A protein surface made of exposed strands and loops poses a mixed chemical problem: a binder has to cover nonpolar side chains while accommodating the backbone polar groups and charges among them. The site considered here, on a DUF2808 domain-containing protein from Cyanophyceae, was of this kind, and its partner was a helical minibinder of 87 residues. All structures and binding changes were computed predictions, and none was measured.

Target sequence: MKKLIHAVALTLTVASLSSAAYGSTTMKTSRFPEIVGAVQFPEKKAKVVRHSFQLKIPQDSRALSQMTIAVPQGLTVRNDINLSDQSGQKIAANITVNDRTITIAFPQQVVPGTELNIDLNRVLISGTSNAWLYPVSVRLVGLNADIPVGVFRLRIY

Starting binder: SDKDVQKLFWFMARTGYPPGGVELLRQYILIEEGLPFDKELIREKSKEFAKNAPKKNIEAMLRLLEKSSNPDAQEAAKELKKAVAQQ

Predicted starting complex, target first:
């Protein structure tokens, strides 16, 4: 029961098909940032790893001003975090790691169209789990609430 | 409230991340912000959520929706109740 394959599958259905409005489509999808991927390095059992996440800010999204990532039990995340865009350029951010919450504030809002890479370096794995799930919420310019995005999911080796 | 949304989101993430829940929360946020929201998406995601989510997640979602004074949030609660009843 451990394989939470899932679930993120929500993207599957929405993304694949709505031909309904070519050009205006709907993409209805696309008013909110989307999880693109998550990878562990090395991709095998290890006690100290890098967790690398990708988040896309669609062109029709509002700009991103803050991101909050929750750290699951069994992991220790250090404030050794790098952010970059799809070209590899560093993105300036004020990063706080308190207990199991990572807060990333962007002094310059991250513009729509950006694909954001987030590297959590030297993550210590001290527990056991079926999967590491990092819930992610964002703050978008002009909205008064944080928007749930989804989970960065990494398999367990 | 914003705090309640995040609390439910993180609870769902720890209990299997049931399909449909995050989108219901996002549509609720749009409703509360007075922004355009998608009634058909709410209906579809309510069915998906009712089918797959643990009872406690469904109960918490209903409490969130029913607590709102916004009529559109109340309609979203009715859609979820309807979907639950059809299980």
């Amino acid at each position: 029961m451990k394989k939470l394959i899932h679930a993120v599958a929500l993207t599957l259905t929405v993304a694949s098909l709505s031909s309904a409005a070519y050009g205006s489509t709907t993409m209805k999808t696309s008013r909110f940032p989307e999880i693109v991927g998550a990878v562990q390095f090395p991709e095998k059992k290890a006690k100290v790893v890098r967790h690398s996440f990708q988040l896309k800010i669609p062109q029709d999204s509002r700009a991103l001003s803050q991101m909050t990532i929750a750290v699951p039990q069994g992991l220790t995340v250090r404030n050794d975090i790098n952010l970059s865009d799809q070209s590899g350029q560093k993105i300036a951010a004020n990063i706080t790691v308190n207990d199991r919450t990572i807060t990333i504030a962007f002094p310059q809002q991250v513009v729509p169209g950006t694909e954001l890479n987030i590297d959590l370096n030297r993550v210590l794995i001290s527990g056991t789990s079926n999967a590491w799930l990092y819930p992610v919420s964002v703050r978008l310019v002009g909205l008064n609430a944080d928007i749930p995005v989804g989970v960065f999911r990494l398999r367990i080796y | 409230s914003d705090k309640d949304v995040q609390k439910l989101f993180w609870f769902m993430a720890r209990t299997g991340y049931p399909p449909g829940g995050v989108e219901l929360l996002r549509q609720y946020i749009l409703i509360e912000e007075g922004l355009p929201f998608d009634k058909e998406l709410i209906r579809e995601k309510s069915k998906e959520f009712a089918k797959n989510a643990p009872k406690k997640n469904i109960e918490a979602m209903l409490r969130l929706l029913e607590k709102s004074s916004n009529p559109d949030a109340q309609e979203a609660a009715k859609e979820l109740k309807k979907a639950v009843a059809q299980q």

In the starting model, the binder's first helix lay across the target's P135 to S137 and reached A145, D146 and P148. Its second helix met target F32, N144 and I147 to V149. Each variant was made from the current lead, initially the starting binder, and every mutation refers to a binder position.

## Variant 1: I29Y

I29, on the binder's second helix, rested against target I147. In the I29Y variant, the predicted hold on the target was far weaker. The complex could not be modelled reliably, so the tyrosine's contacts were unknown, although its ring may have been too bulky for the space. Isoleucine stayed.

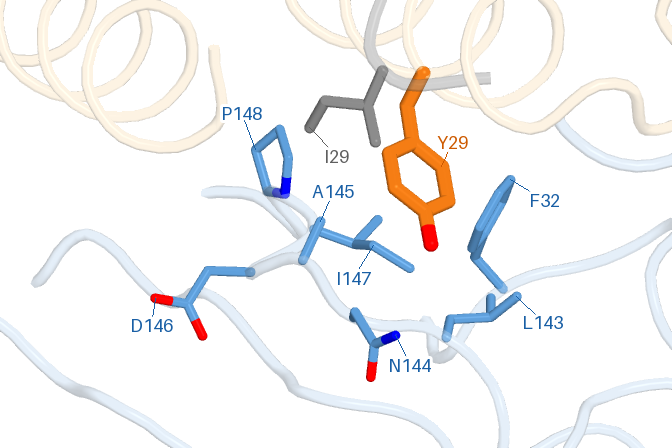
I29Y is shown with the old side chain in gray, the new one in orange and target residues, including L143, A145 and I147, in blue. Here and below, any dashes link polar atoms that lie close in one sampled model; the text goes by what most predictions agree on, which may be fewer bonds.

## Variant 2: L25A

L25, a turn earlier on the same helix, contacted target P148. The computed affinity of the L25A variant came out far behind that of the current lead. Alanine only grazed the proline and the binder shifted, its V5 leaving target P148 as its L35 met target L143. The leucine's bulk probably helped to seat the helices, and it was retained.

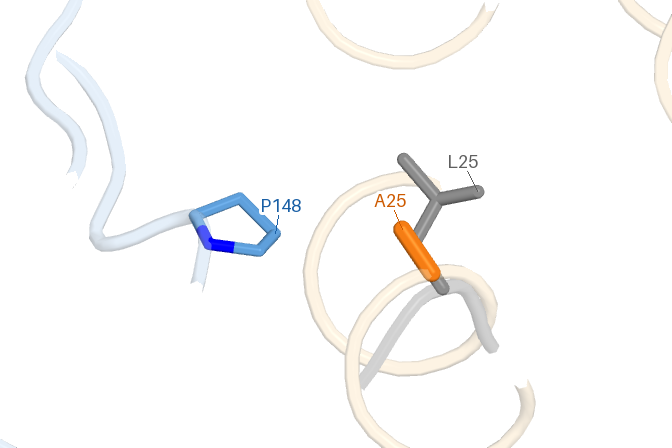
L25A is shown beside target P148.

## Variant 3: Q6L, Y17G and M61F

Q6, on the first helix, hydrogen-bonded to target S137 and the backbone of D146. The binder's loop residue Y17 covered target G150 and V151, while M61, on its fourth helix, had no lasting contact. Together, Q6L, Y17G and M61F were predicted to be roughly neutral for binding, and they were not carried forward.

L6 leaned on target D146, and neither G17 nor F61 engaged the target. The pose moved, and binder E33 lost its interactions with target N144. The lost contacts may have been dispensable, though gains and losses could also have cancelled.

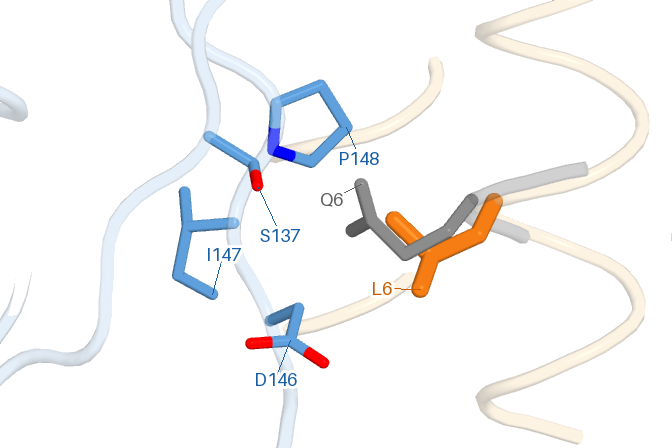
Q6L is shown with target S137, D146, I147 and P148.

## Variant 4: Q6D, F9I and L25F

F9, on the first helix, sat among target P135, V136, P148 and G150. It was mutated along with Q6, the partner of target S137 and D146, and L25, which also touched target P148. With Q6D, F9I and L25F, the modelled hold was far weaker, and the current lead stood. No dependable pose emerged, so the added charge could not be separated from the changes in nonpolar shape.

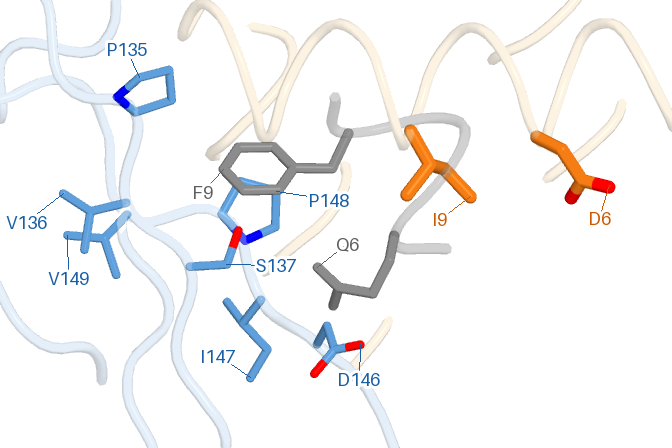
F9I and Q6D are shown with target P135 to S137 and D146 to V149.

## Variant 5: F9N

F9N alone replaced the ring spanning target P135, V136, P148 and G150 with a small amide. Predicted affinity fell far behind that of the current lead, which was kept. Asparagine reached only P148, and in the shifted pose binder D2 lost target A145 and D146, while binder V22 lost target P148. A short polar side chain was probably a poor fit for this broad, largely nonpolar patch.

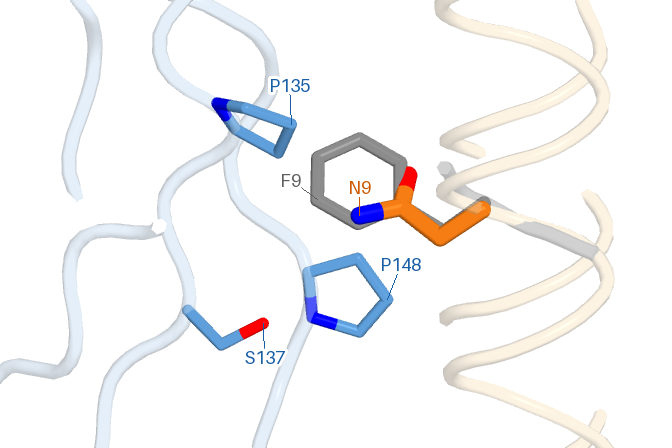
F9N is shown near target P135, S137 and P148, with the old binder laid onto the new pose.

## Variant 6: D2N

D2, at the start of the first helix, touched target A145 and hydrogen-bonded to the backbone of D146, close to that residue's negative side chain. D2N was predicted to be beneficial for binding, and this variant became the current lead. Asparagine preserved both interactions and also settled against D146. The likely reason was that an amide of nearly the same shape kept the hydrogen bond while removing repulsion between like charges.

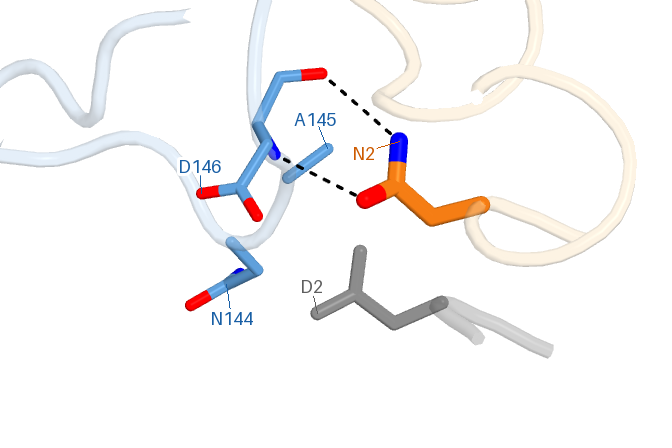
D2N is shown with target N144, A145 and D146.

## Variant 7: F9Y

F9Y added a hydroxyl to the ring lying on target P135, V136, P148 and G150. The binder's expected hold was far weaker, so phenylalanine stayed. Tyrosine hydrogen-bonded to the target backbone at V136 and G150 and still lay against V136 and P148, but it lost P135, and binder V5 came away from target P148. The new bonds apparently did not repay the disturbed packing and the cost of taking a hydroxyl out of water.

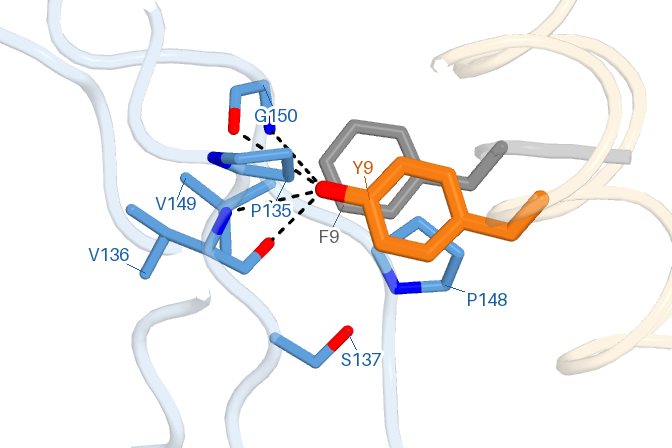
F9Y is shown with target P135 to S137 and P148 to G150.

## Variant 8: I29Y with N2 in place

The isoleucine facing target I147 was again changed to tyrosine, now in the binder carrying D2N. Computed affinity came out far behind that of the current lead, and the mutation was dropped. This time a pose was available: tyrosine reached target L143, A145 and I147, while binder E33 lost its contact with target N144. Touching more residues did not help, perhaps because the large ring crowded the target loop.

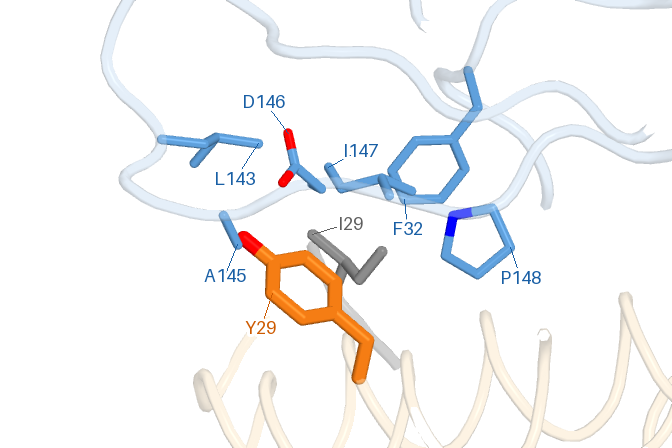
I29Y is shown among target F32, L143 and A145 to P148.

## Variant 9: E33R

E33, late in the second helix, lay against target N144. Reversing its charge with E33R was predicted to be about neutral for binding, and the current lead was unchanged. Arginine hydrogen-bonded to the N144 backbone, while binder Q6 and V22 gained contacts with target D146 and V149, respectively. The sign of the charge seemed to matter little here.

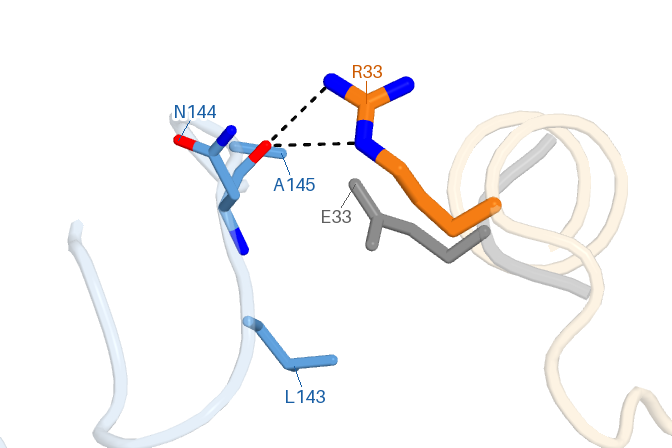
E33R is shown with target L143, N144 and A145.

## Variant 10: F9V, L30F and F37Y

F9V shrank the side chain over the target's P135 and P148 patch, L30F enlarged a second-helix contact with target F32, and F37Y altered a loop residue that skimmed target M27. The predicted hold was far weaker, and none was kept.

Valine reached only target P148, F30 stayed on target F32, and Y37 had no stable partner. As the binder shifted, its E33 met target L143, its V5 left target P148, and its Q6 lost the bond to target D146. Losing the ring at position 9 was a plausible cause, given F9N, but this variant did not isolate it.

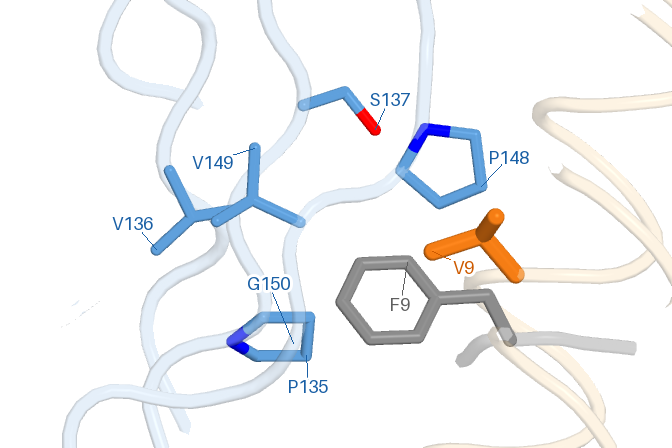
F9V is shown with target P135 to S137 and P148 to G150.

## Variant 11: I29E, E33R and F37R

I29E, E33R and F37R changed residues that respectively touched target I147, touched N144 and brushed M27. Modelled affinity came out far behind that of the current lead, which stood.

E29 still met target I147, R33 bonded to the backbone of target N144, and R37 made no persistent contact. Binder Q6 and V22 gained the same contacts as with E33R alone. Since that mutation had been about neutral, a carboxylate against nonpolar I147 was a likely culprit, although F37R could have contributed.

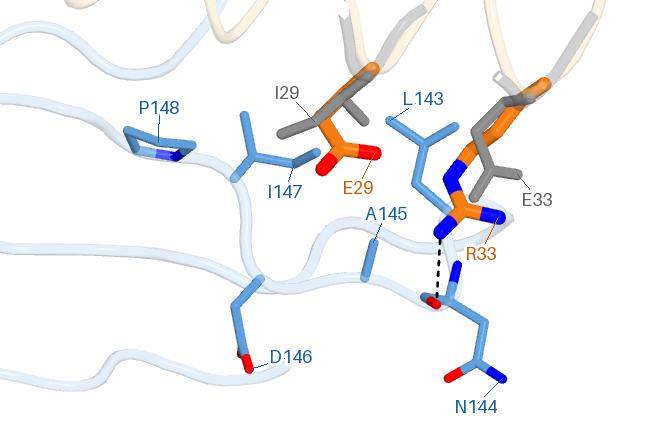
E33R and I29E are shown along target L143 to P148.

## Variant 12: K39Y

K39, on the binder's third helix, made no sustained contact with the target. K39Y was predicted to be essentially neutral for binding and was not adopted. Tyrosine found no steady partner either, suggesting that the position lay outside the working interface.

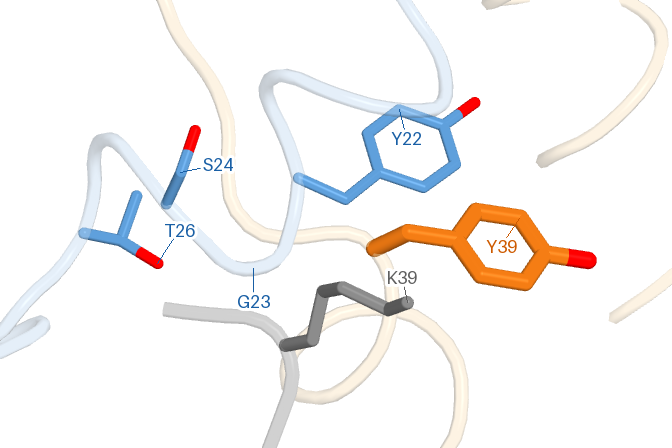
K39Y is shown with target Y22, G23, S24 and T26.

## Variant 13: R26Q

R26, on the second helix, lay against target F32, I147 and P148 and hydrogen-bonded to the backbone of P148 and V149. In the R26Q variant, the predicted hold was stronger, and the mutation joined D2N in the current lead.

Glutamine kept only the F32 contact and the bond to P148. Binder V22 gained target V149, while binder L25 lost target P148. These contacts did not readily explain the gain, though a shorter, neutral donor may have been cheaper to immobilize and strip of water.

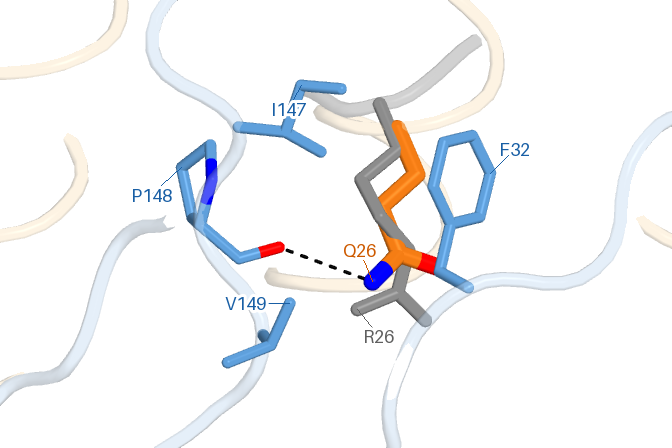
R26Q is shown with target F32, I147, P148 and V149.

## Variant 14: W10E

In the current lead, W10 on the first helix rested on target A70. The computed affinity of the W10E variant came out about even, and tryptophan was retained. Glutamate scarcely reached A70, while binder L25 regained target P148. The large indole therefore seemed to contribute little on balance.

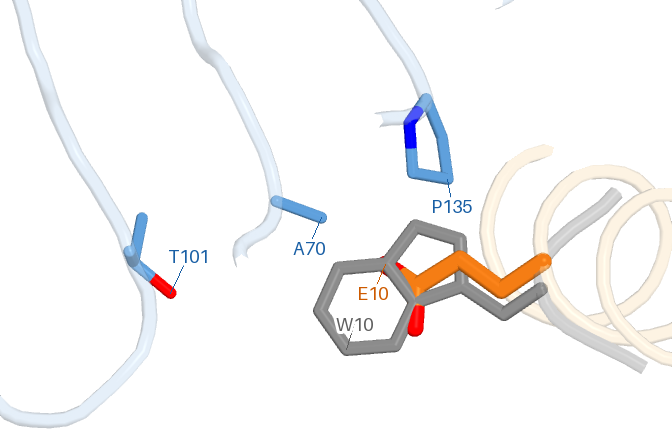
W10E is shown with target A70, T101 and P135.

## Variant 15: F9R

F9R put a flexible, charged side chain in place of the ring covering target P135, V136, P148 and G150. It was predicted to be detrimental to binding and was not kept.

Arginine touched target P148, hydrogen-bonded to S137 and formed a salt bridge with D146. The pose shifted, restoring binder L25 to target P148 but pulling binder V5 off it, and binder N2 lost its contact with target A145 and its bond to D146. The new polar interactions apparently could not replace the ring's fit.

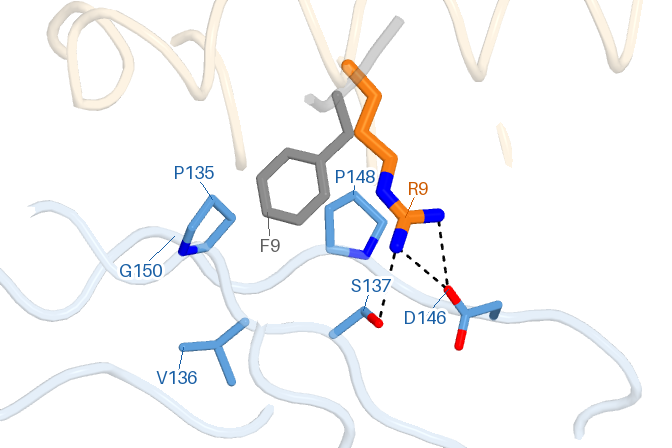
F9R is shown with target P135 to S137, D146, P148 and G150.

## Variant 16: W10F, A13V and E33H

On the first helix, W10 touched target A70 and A13 touched target P135, while E33 on the second only brushed target N144 and A145. With W10F, A13V and E33H, the predicted hold was stronger, and all three entered the current lead.

F10 contacted target A70 and P135, V13 spanned target L133, P135 and V151, and binder H33 and L35 both met target L143. Wider coverage of nonpolar surface was the likely benefit, but no single mutation could be credited.

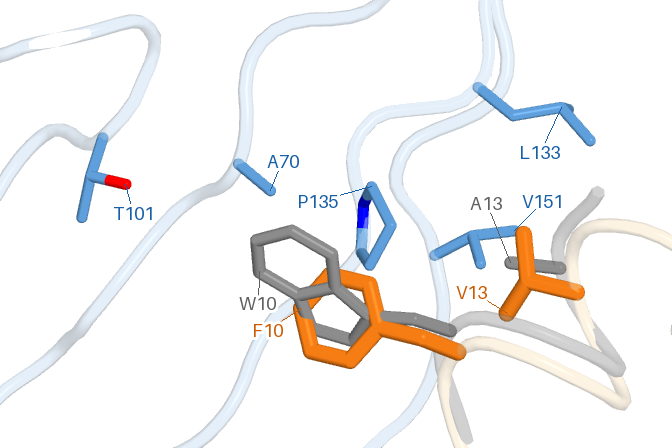
A13V and W10F are shown with target A70, T101, L133, P135 and V151.

## The resulting design and what the target favored

The best design overall carried D2N, W10F, A13V, R26Q and E33H. It was predicted to bind far better than the starting binder, with a confidently modelled interface.

Final binder: SNKDVQKLFFFMVRTGYPPGGVELLQQYILIEHGLPFDKELIREKSKEFAKNAPKKNIEAMLRLLEKSSNPDAQEAAKELKKAVAQQ

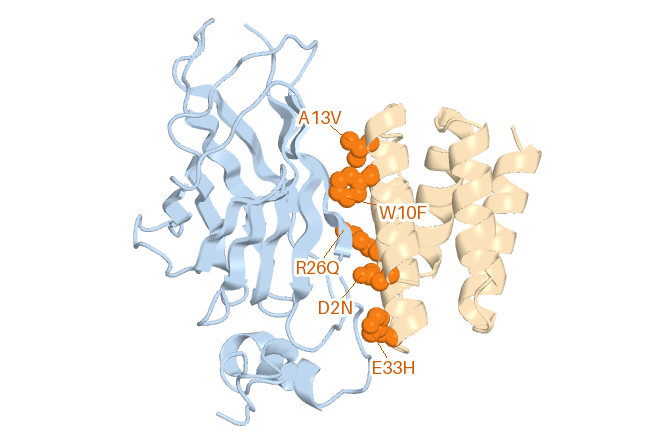
The whole final complex is shown with the target in pale blue, the binder in pale orange and the side chains that differ from the start as orange spheres.

The predictions favored a nonpolar core built around binder F9, lying on target P135, V136, P148 and G150. Every variant that replaced this phenylalanine fared worse, even when it added hydrogen bonds or a salt bridge. They also favored binder I29 against target I147, and leucine over alanine at binder position 25, although its direct contact with target P148 came and went.

Where binder positions 2 and 26 met the target backbone at D146 and P148, the neutral amides asparagine and glutamine were preferred to the original charged residues. Binder F10, V13 and H33 were favored as a group, extending coverage over target L133, P135, L143 and V151, while positions 10, 33 and 39 each tolerated a very different side chain. The changes to avoid, on these predictions, were a small, polar or charged replacement for binder F9, tyrosine and probably an acid at position 29, a truncated side chain at position 25, and a negative charge at position 2 beside target D146.